Tuning a minibinder against a PadR family regulator

A tryptophan, set on a strand beside a run of arginines and lysines, is the landmark of this site on a putative PadR family transcriptional regulator from Bacillota. Nearby helices add tyrosines and a glutamate to the surface.

Target sequence: MVEGEMLKGVLKILVLKLISNEDLYGYALVKKLTQQSDGLVTIKEGTLYPILHSFEQSKDVSSYWQESETGRKRKYYQITEQGKETLKELITKWRQLETATNNVLGG

Starting minibinder, 85 residues: NTIRDIRLEFRFDMMAYLSSSEFPKASLTDDDLKAIYSLIDDLSEDATDENVKKVKKKLKRLVKNEDNFKFIMKIIDSFVKEMRQ

Predicted starting complex, target first:
Amino acid sequence: MVEGEMLKGVLKILVLKLISNEDLYGYALVKKLTQQSDGLVTIKEGTLYPILHSFEQSKDVSSYWQESETGRKRKYYQITEQGKETLKELITKWRQLETATNNVLGG
Amino acid sequence: NTIRDIRLEFRFDMMAYLSSSEFPKASLTDDDLKAIYSLIDDLSEDATDENVKKVKKKLKRLVKNEDNFKFIMKIIDSFVKEMRQ
């Protein structure tokens, strides 16, 4: 079972990375996260939107509404220039954590 | 798969709006918000005409701002249209 605070920190990095590749609406983001993680990581709407809101508050992500082909209003999220810098920093810190963790665990 | 995708897209699109600043929550109690979320969950799993009518009536009572209500209705109407195809 996927657990706790460690997962939430990783989810923030993964969400921002996916948005950096293309503008995405909520469910499209979840599908890509699930597909690219081979089903190991997914996210529910109740967890996703607080993460996206946090990025909007920090100005790492902006959003806009667009109509789908069926007329449904959809909120797309777009990485900002600041968000690209944040993503770079998050990836660097993740790489440092990965190295430190492997050194302690012997992997 | 297509039906499951339509339902999930509805839930995510609705949550995008309900969690946004475009949907002011200051006039809603926590119980009102919980009720709204519960109605959306219910509708996502039961899009019969009977349930759509019931959910819309209850949402009308809970969402007093007309612009907010109309926005929610557009998301619901699109969902229902997709479910009928």
């Amino acid at each position: 079972m996927v657990e706790g605070e460690m997962l939430k920190g990783v989810l923030k990095i993964l969400v921002l990375k996916l948005i950096s590749n293309e503008d995405l609406y909520g469910y499209a983001l979840v599908k890509k996260l699930t597909q690219q993680s081979d089903g190991l990581v997914t996210i529910k709407e109740g967890t996703l939107y607080p993460i996206l809101h946090s990025f909007e508050q920090s100005k790492d992500v902006s959003s806009y509404w667009q109509e789908s082909e069926t007329g449904r209003k959809r909120k797309y999220y777009q990485i900002t220039e600041q968000g690209k810098e944040t993503l770079k920093e998050l990836i660097t810190k993740w790489r440092q954590l990965e190295t430190a963790t492997n050194n302690v665990l012997g992997g | 798969n297509t039906i499951r995708d339509i339902r999930l897209e509805f839930r995510f699109d609705m949550m995008a709006y309900l969690s946004s600043s475009e949907f002011p929550k200051a006039s809603l109690t926590d119980d009102d918000l919980k009720a709204i979320y519960s109605l959306i969950d219910d509708l996502s799993e039961d899009a019969t005409d009977e349930n759509v009518k019931k959910v819309k009536k209850k949402l009308k009572r809970l969402v007093k701002n007309e612009d907010n209500f109309k926005f929610i209705m557009k998301i619901i109407d699109s969902f229902v249209k997709e479910m009928r195809q």

The structures described here, like every gain, loss and neutral result, are computational estimates rather than measurements. The binder meets the target mainly through its first and fourth helices. Each mutant is made from, and compared with, the best design so far, called the parent. Residues belong to the binder unless labelled as the target's.

1. Asp41 in helix 2 and Ile75 in helix 4 have no lasting contact with the target. What do Asp41Tyr and Ile75Asn do together? Prediction: The mutant ranks about the same, and the parent stays. Asn75 rests against target Arg72 and binder Tyr37 gains a hydrogen bond to target Glu45, but Glu9 loses its salt bridge to target Lys31 and Phe71 leaves target Trp65. Gains and losses may cancel.

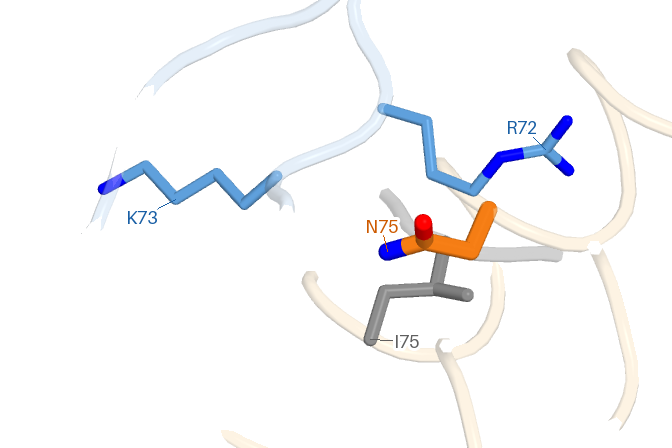
Ile75Asn is shown with the old side chain gray, the new one orange, and target Arg72 and Lys73 blue. Only one of the repeated predictions is pictured each time, with dashes for its possible hydrogen bonds; the discussion ignores those that don't recur across predictions.

2. In helix 1, Ala16 lies against target Tyr49 and Lys75, and Tyr17 against target Trp65. Glu82 in helix 4 hydrogen-bonds to target Thr70 and forms a salt bridge with target Arg72. How do Ala16Tyr, Tyr17Met and Glu82Asp fare? Prediction: They rank far worse and are dropped. No reliable bound arrangement emerges. Crowding at position 16 is plausible, but the mutations cannot be judged separately.

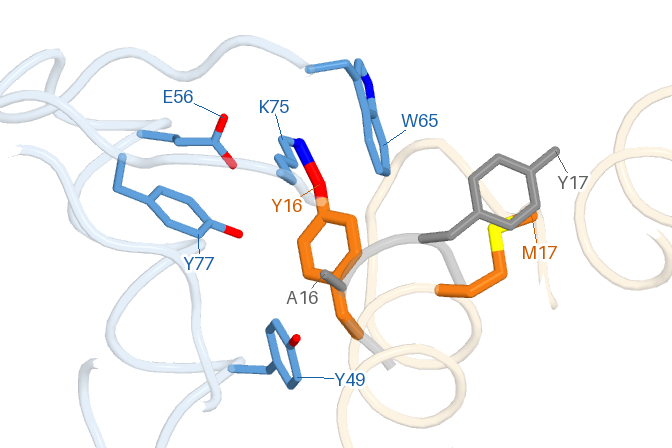
Ala16Tyr and Tyr17Met appear with target Tyr49, Trp65 and Lys75.

3. Phe10 in helix 1 grazes target Arg72, while Phe12 nestles among target Gly26, Tyr27, Val30, Lys44, Glu45, Leu48 and Tyr49. Phe71 in helix 4 meets target Trp65 and Lys73. What follows from Phe10Gln, Phe12Leu and Phe71Trp? Prediction: This mutant ranks far worse and is discarded. It cannot be placed on the target with confidence. Leucine may underfill the Phe12 pocket, though either other mutation could contribute.

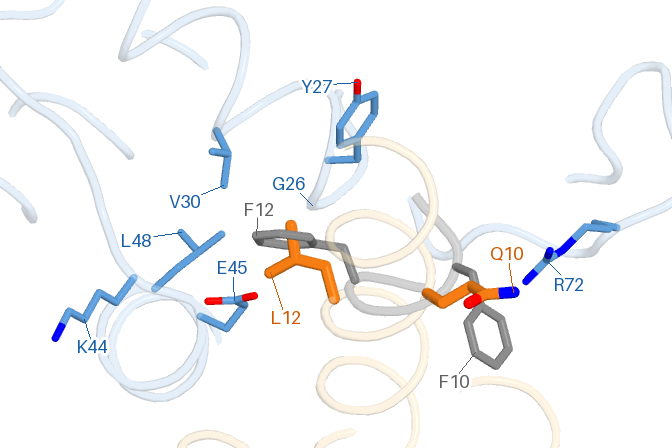
Phe12Leu and Phe10Gln are drawn with target residues including Tyr27, Val30, Leu48 and Arg72.

4. Arg11 in helix 1 forms a salt bridge with target Glu45, whereas Ile75 has no regular partner. What happens with Arg11Ile and Ile75Asn? Prediction: The modelled interaction is essentially unchanged, so the parent remains. Ile11 only brushes target Glu45. Asn75 contacts target Arg72 and hydrogen-bonds to the backbone of target Lys73, and binder Ser78 bonds to the backbone of target Thr70. These additions may offset the lost salt bridge.

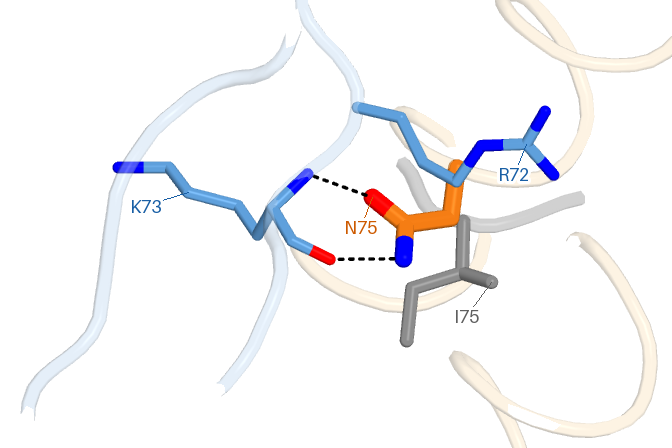
Ile75Asn is seen beside target Arg72 and Lys73.

5. Tyr17 leans on target Trp65. What does Tyr17Ile do alone? Prediction: The modelled interaction gets much weaker, and the parent is retained. Ile17 still touches the tryptophan, but Glu22 loses its hydrogen bond to it, Glu9 its salt bridge to target Lys31, and Asp13 its packing against target Arg74. In this parent, the cost may lie in those surrounding contacts.

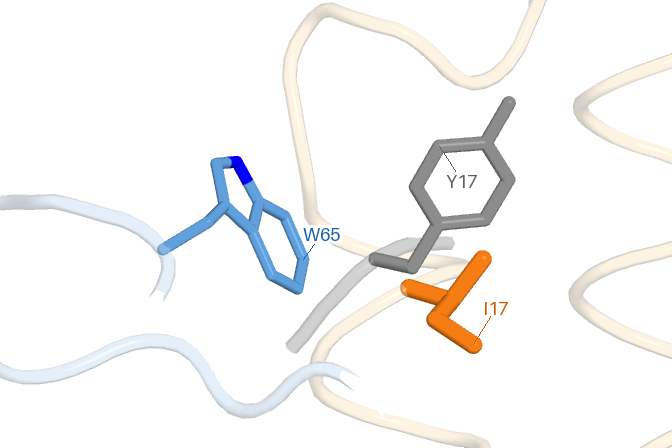
Tyr17Ile is shown with target Trp65.

6. Ile6 in helix 1 skims target Arg72, while loop residue Pro24 and Ile75 make no persistent contact. Where do Ile6Gln, Pro24Lys and Ile75Asn leave the design? Prediction: It ranks better and becomes the parent. Asn75 and Ser78 make the contacts seen in mutant 4, and Glu22 settles against target Trp65. Neither Gln6 nor Lys24 steadily engages the target. Mutant 4 gains the same contacts without improving, so keeping Arg11 may matter, or Gln6 and Lys24 may help indirectly.

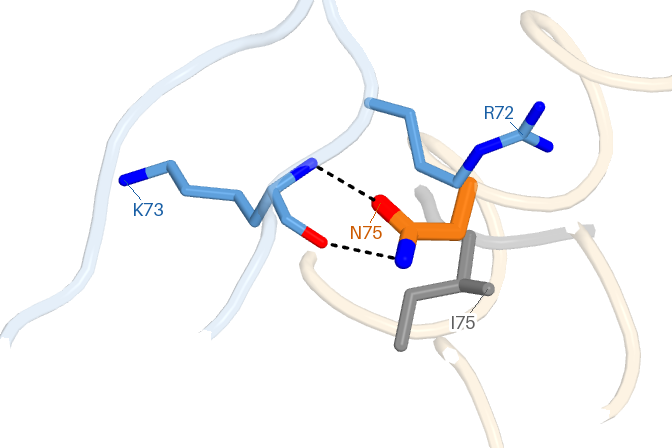
Target Arg72 and Lys73 accompany Ile75Asn in this view.

7. Glu82 hydrogen-bonds to target Thr70 and pairs with target Arg72. What is the effect of Glu82Tyr? Prediction: The mutant ranks worse, so glutamate stays. Tyr82 hardly reaches target Thr70, and Asp13 stops packing against target Arg72. A neutral ring probably cannot replace a carboxylate that serves both a hydroxyl-bearing residue and a positive charge.

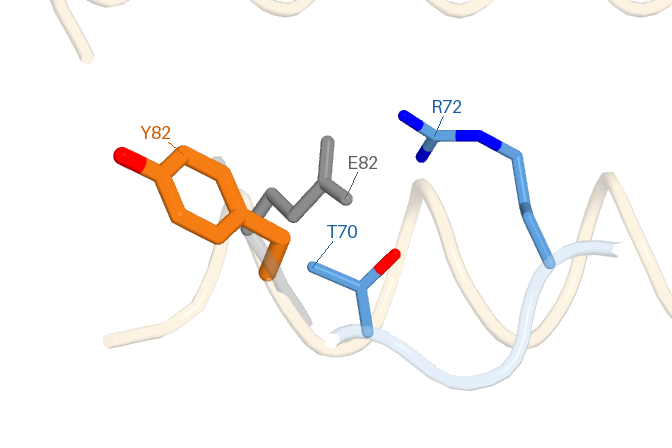
Glu82Tyr appears with target Thr70 and Arg72.

8. Ser19 in helix 1 lightly touches target Tyr49, and Phe71 rests on target Trp65 and Lys73. How do Ser19Thr and Phe71Leu compare with the parent? Prediction: They rank about level with it and are not kept. Thr19 remains marginal, and Leu71 has no stable target contact, suggesting that the packing of Phe71 contributes little.

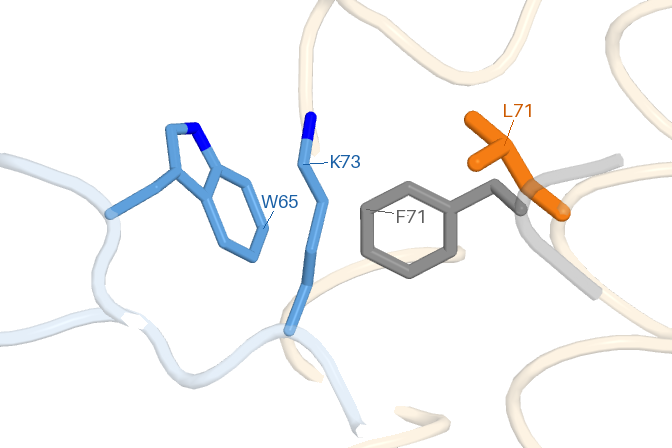
Phe71Leu is drawn with target Trp65 and Lys73.

9. Ala16 sits against target Tyr49, and Phe71 against target Trp65 and Lys73. What comes of Ala16Leu with Phe71Met? Prediction: The modelled interaction gets far weaker, and both are dropped. Leu16 still meets target Tyr49 and Met71 meets target Lys73, but Phe12 loses contact with target Lys44 and Tyr49, including its backbone hydrogen bond. Since position 71 appears tolerant in mutant 8, the likelier cause is bulk at position 16 displacing Phe12.

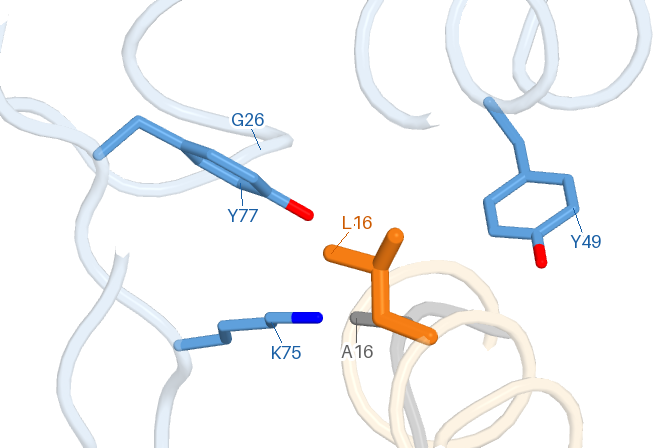
Ala16Leu is shown among target Gly26, Tyr49, Lys75 and Tyr77.

10. Loop residue Ser20 grazes target Trp65 and Lys75, while Glu82 holds target Thr70 and Arg72. What about Ser20Val with Glu82Lys? Prediction: The pair ranks far worse and is set aside. No dependable complex is predicted. Lysine may repel target Arg72, although a cost from valine cannot be excluded.

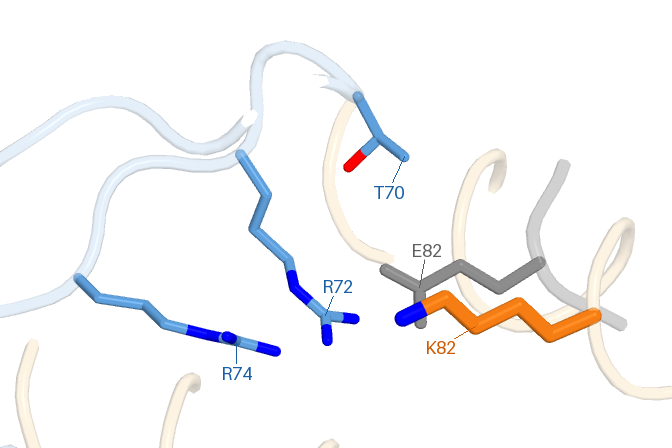
Glu82Lys appears with target Thr70, Arg72 and Arg74.

11. Asp5 in helix 1 hydrogen-bonds to target Tyr27, Arg11 pairs with target Glu45, and Glu82 engages target Thr70 and Arg72. How does the design respond to Asp5Gly, Arg11Phe and Glu82Asp? Prediction: It ranks worse, leaving the parent in place. Gly5 scarcely meets target Tyr27, Phe11 lies against target Glu45 without charge pairing, and Phe12 loses target Gly26 and Lys44. Asp82 keeps the salt bridge but seems too short to reach target Thr70. Any of these losses could matter.

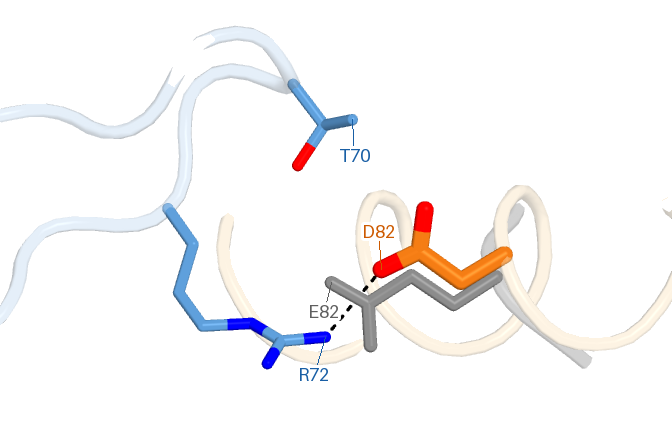
Glu82Asp is seen with target Thr70 and Arg72.

12. Glu9 in helix 1 hydrogen-bonds to target Tyr25, touches target Tyr27 and forms salt bridges with target Lys31 and Arg74. Tyr17 contacts target Trp65. What do Glu9Gln and Tyr17Glu bring? Prediction: A much weaker modelled interaction results, and neither is kept. Gln9 hydrogen-bonds to target Tyr25 and Arg74 but forms no salt bridges. Glu17 only skims target Trp65, and binder Glu22 loses hold of that ring. A charge at position 17 probably suits the tryptophan poorly, though its effect is not isolated.

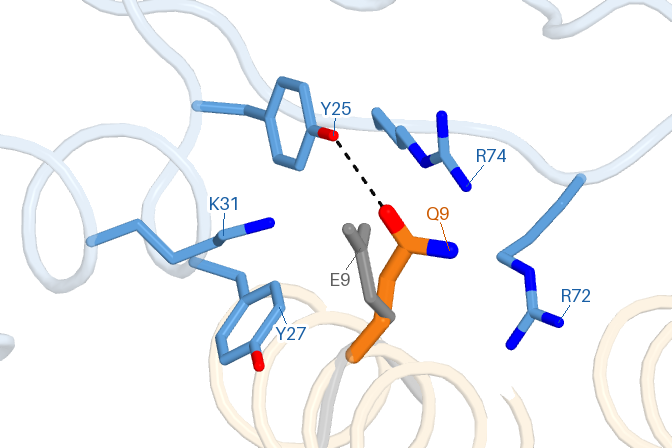
Glu9Gln is drawn with target Tyr25, Tyr27, Lys31, Arg72 and Arg74.

13. Leu8 in helix 1 rests on target Tyr27, and Glu82 links target Thr70 and Arg72. Where do Leu8Ala and Glu82Asn rank? Prediction: They rank worse, and the parent stands. Ala8 still touches target Tyr27. Asn82 preserves the hydrogen bond to target Thr70 but not the salt bridge. The missing charge is a likely cost, perhaps alongside the smaller side chain at position 8.

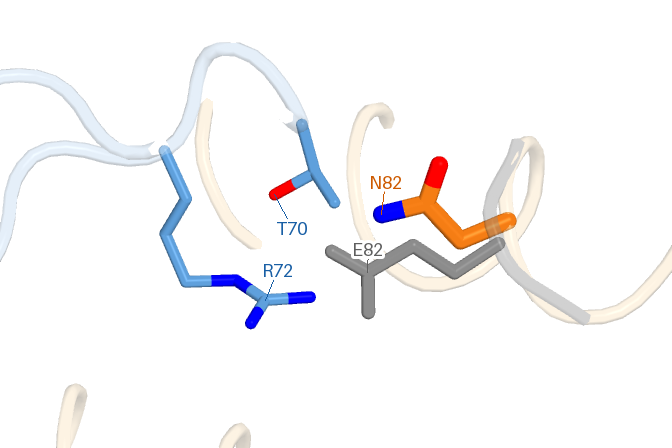
Glu82Asn is shown beside target Thr70 and Arg72.

14. Tyr17 still lies against target Trp65. What does Tyr17Ile do in the current parent? Prediction: The modelled interaction gets stronger, and this mutant becomes the parent. Ile17 keeps the tryptophan contact and Ser20 joins it. Glu9 gains packing against target Arg74 and Tyr37 against target Glu45, while Phe12 loses target Gly26. Unlike in mutant 5, Glu22 retains its hydrogen bond. The mutations inherited from mutant 6 apparently let the interface accommodate the smaller, branched side chain.

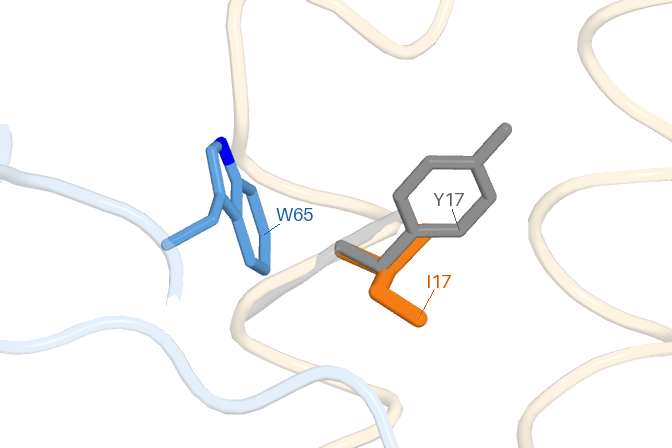
Target Trp65 is drawn next to Tyr17Ile.

15. Glu9 now contacts target Tyr25 and Tyr27 and pairs with target Arg74, while Asp41 lies near the like charge of target Glu45. What results from Glu9Ser and Asp41Tyr? Prediction: The mutant ranks better and takes over as parent. Ser9 touches target Tyr27 and makes hydrogen bonds to target Arg72, including through backbone. Tyr41 has no lasting target contact. The new bonds, relief of charge repulsion, or both may explain the gain. Asp41Tyr also occurs in the neutral mutant 1, whose parent does not show that repulsion.

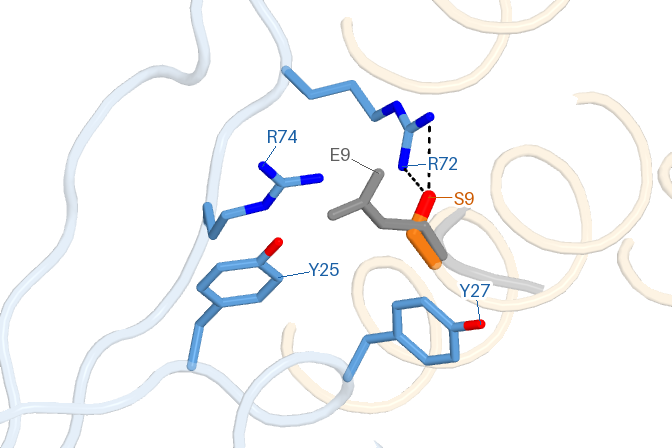
Glu9Ser appears with target Tyr25, Tyr27, Arg72 and Arg74.

16. Phe10 now presses against target Arg72. How does Phe10Trp fare? Prediction: The modelled interaction gets weaker, so phenylalanine stays. Trp10 still meets target Arg72, and Asp13 gains packing there, but Ser9 trades its bonds to that arginine for one to target Arg74. Binder Lys74 also loses packing against target Glu67. The larger ring seems to disturb the polar network nearby.

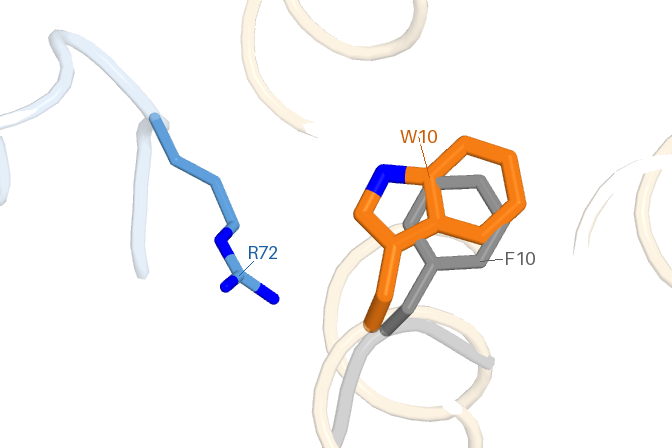
Phe10Trp is shown with target Arg72.

17. Asp5 touches and hydrogen-bonds to target Tyr27, while Tyr41 has no regular partner. What changes with Asp5Tyr and Tyr41Arg? Prediction: The ranking hardly moves, and the parent is kept. Tyr5 rests on target Tyr27 and bonds to target Tyr25, while Arg41 finds no steady contact. A backbone hydrogen bond to target Arg72 passes from Ser9 to Gln6. These look like even exchanges.

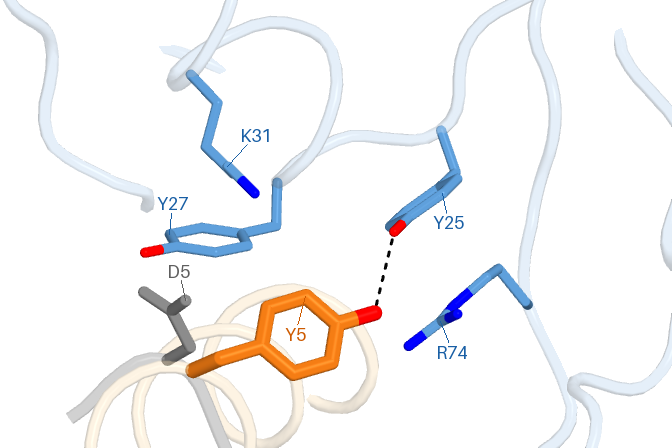
Asp5Tyr is drawn with target Tyr25, Tyr27, Lys31 and Arg74.

The best design overall is mutant 15, which carries Ile6Gln, Glu9Ser, Tyr17Ile, Pro24Lys, Asp41Tyr and Ile75Asn. It ranks far better than the start, and its interface is predicted with confidence.

Final sequence: NTIRDQRLSFRFDMMAILSSSEFKKASLTDDDLKAIYSLIYDLSEDATDENVKKVKKKLKRLVKNEDNFKFIMKNIDSFVKEMRQ

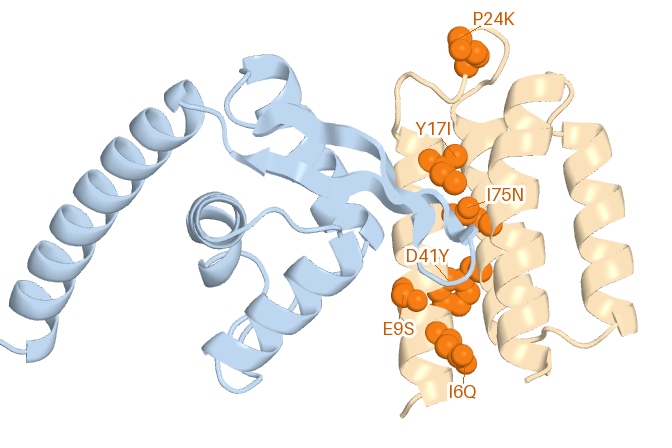
The whole final complex shows the target in pale blue and the binder in pale orange, with side chains that differ from the start as orange spheres.

Against the target's helices, the predictions favor Phe12 in the pocket lined by target Tyr27, Val30, Leu48 and Tyr49, flanked by nonpolar Leu8 and Met15 and a small Ala16. The preferences at positions 12 and 16 are inferred from combined mutations. Beside target Trp65, they favor an uncharged, hydrophobic residue at position 17, supported by a hydrogen bond from Glu22. Whether isoleucine or tyrosine ranks better there depends on the rest of the binder.

Around target Arg72, the favored design places acidic Asp13 and Glu82, a small polar Ser9 and the ring of Phe10, while Asn75 and Ser78 hydrogen-bond to the nearby target backbone. Position 82 appears to need both the charge and the reach of glutamate, since every mutant replacing it ranks worse. Positions 5, 11 and 71 seem more forgiving. The predictions argue against extra bulk at positions 10 and 16, a charge at 17, a positive residue at 82 and, more tentatively, an acid at 41 near target Glu45.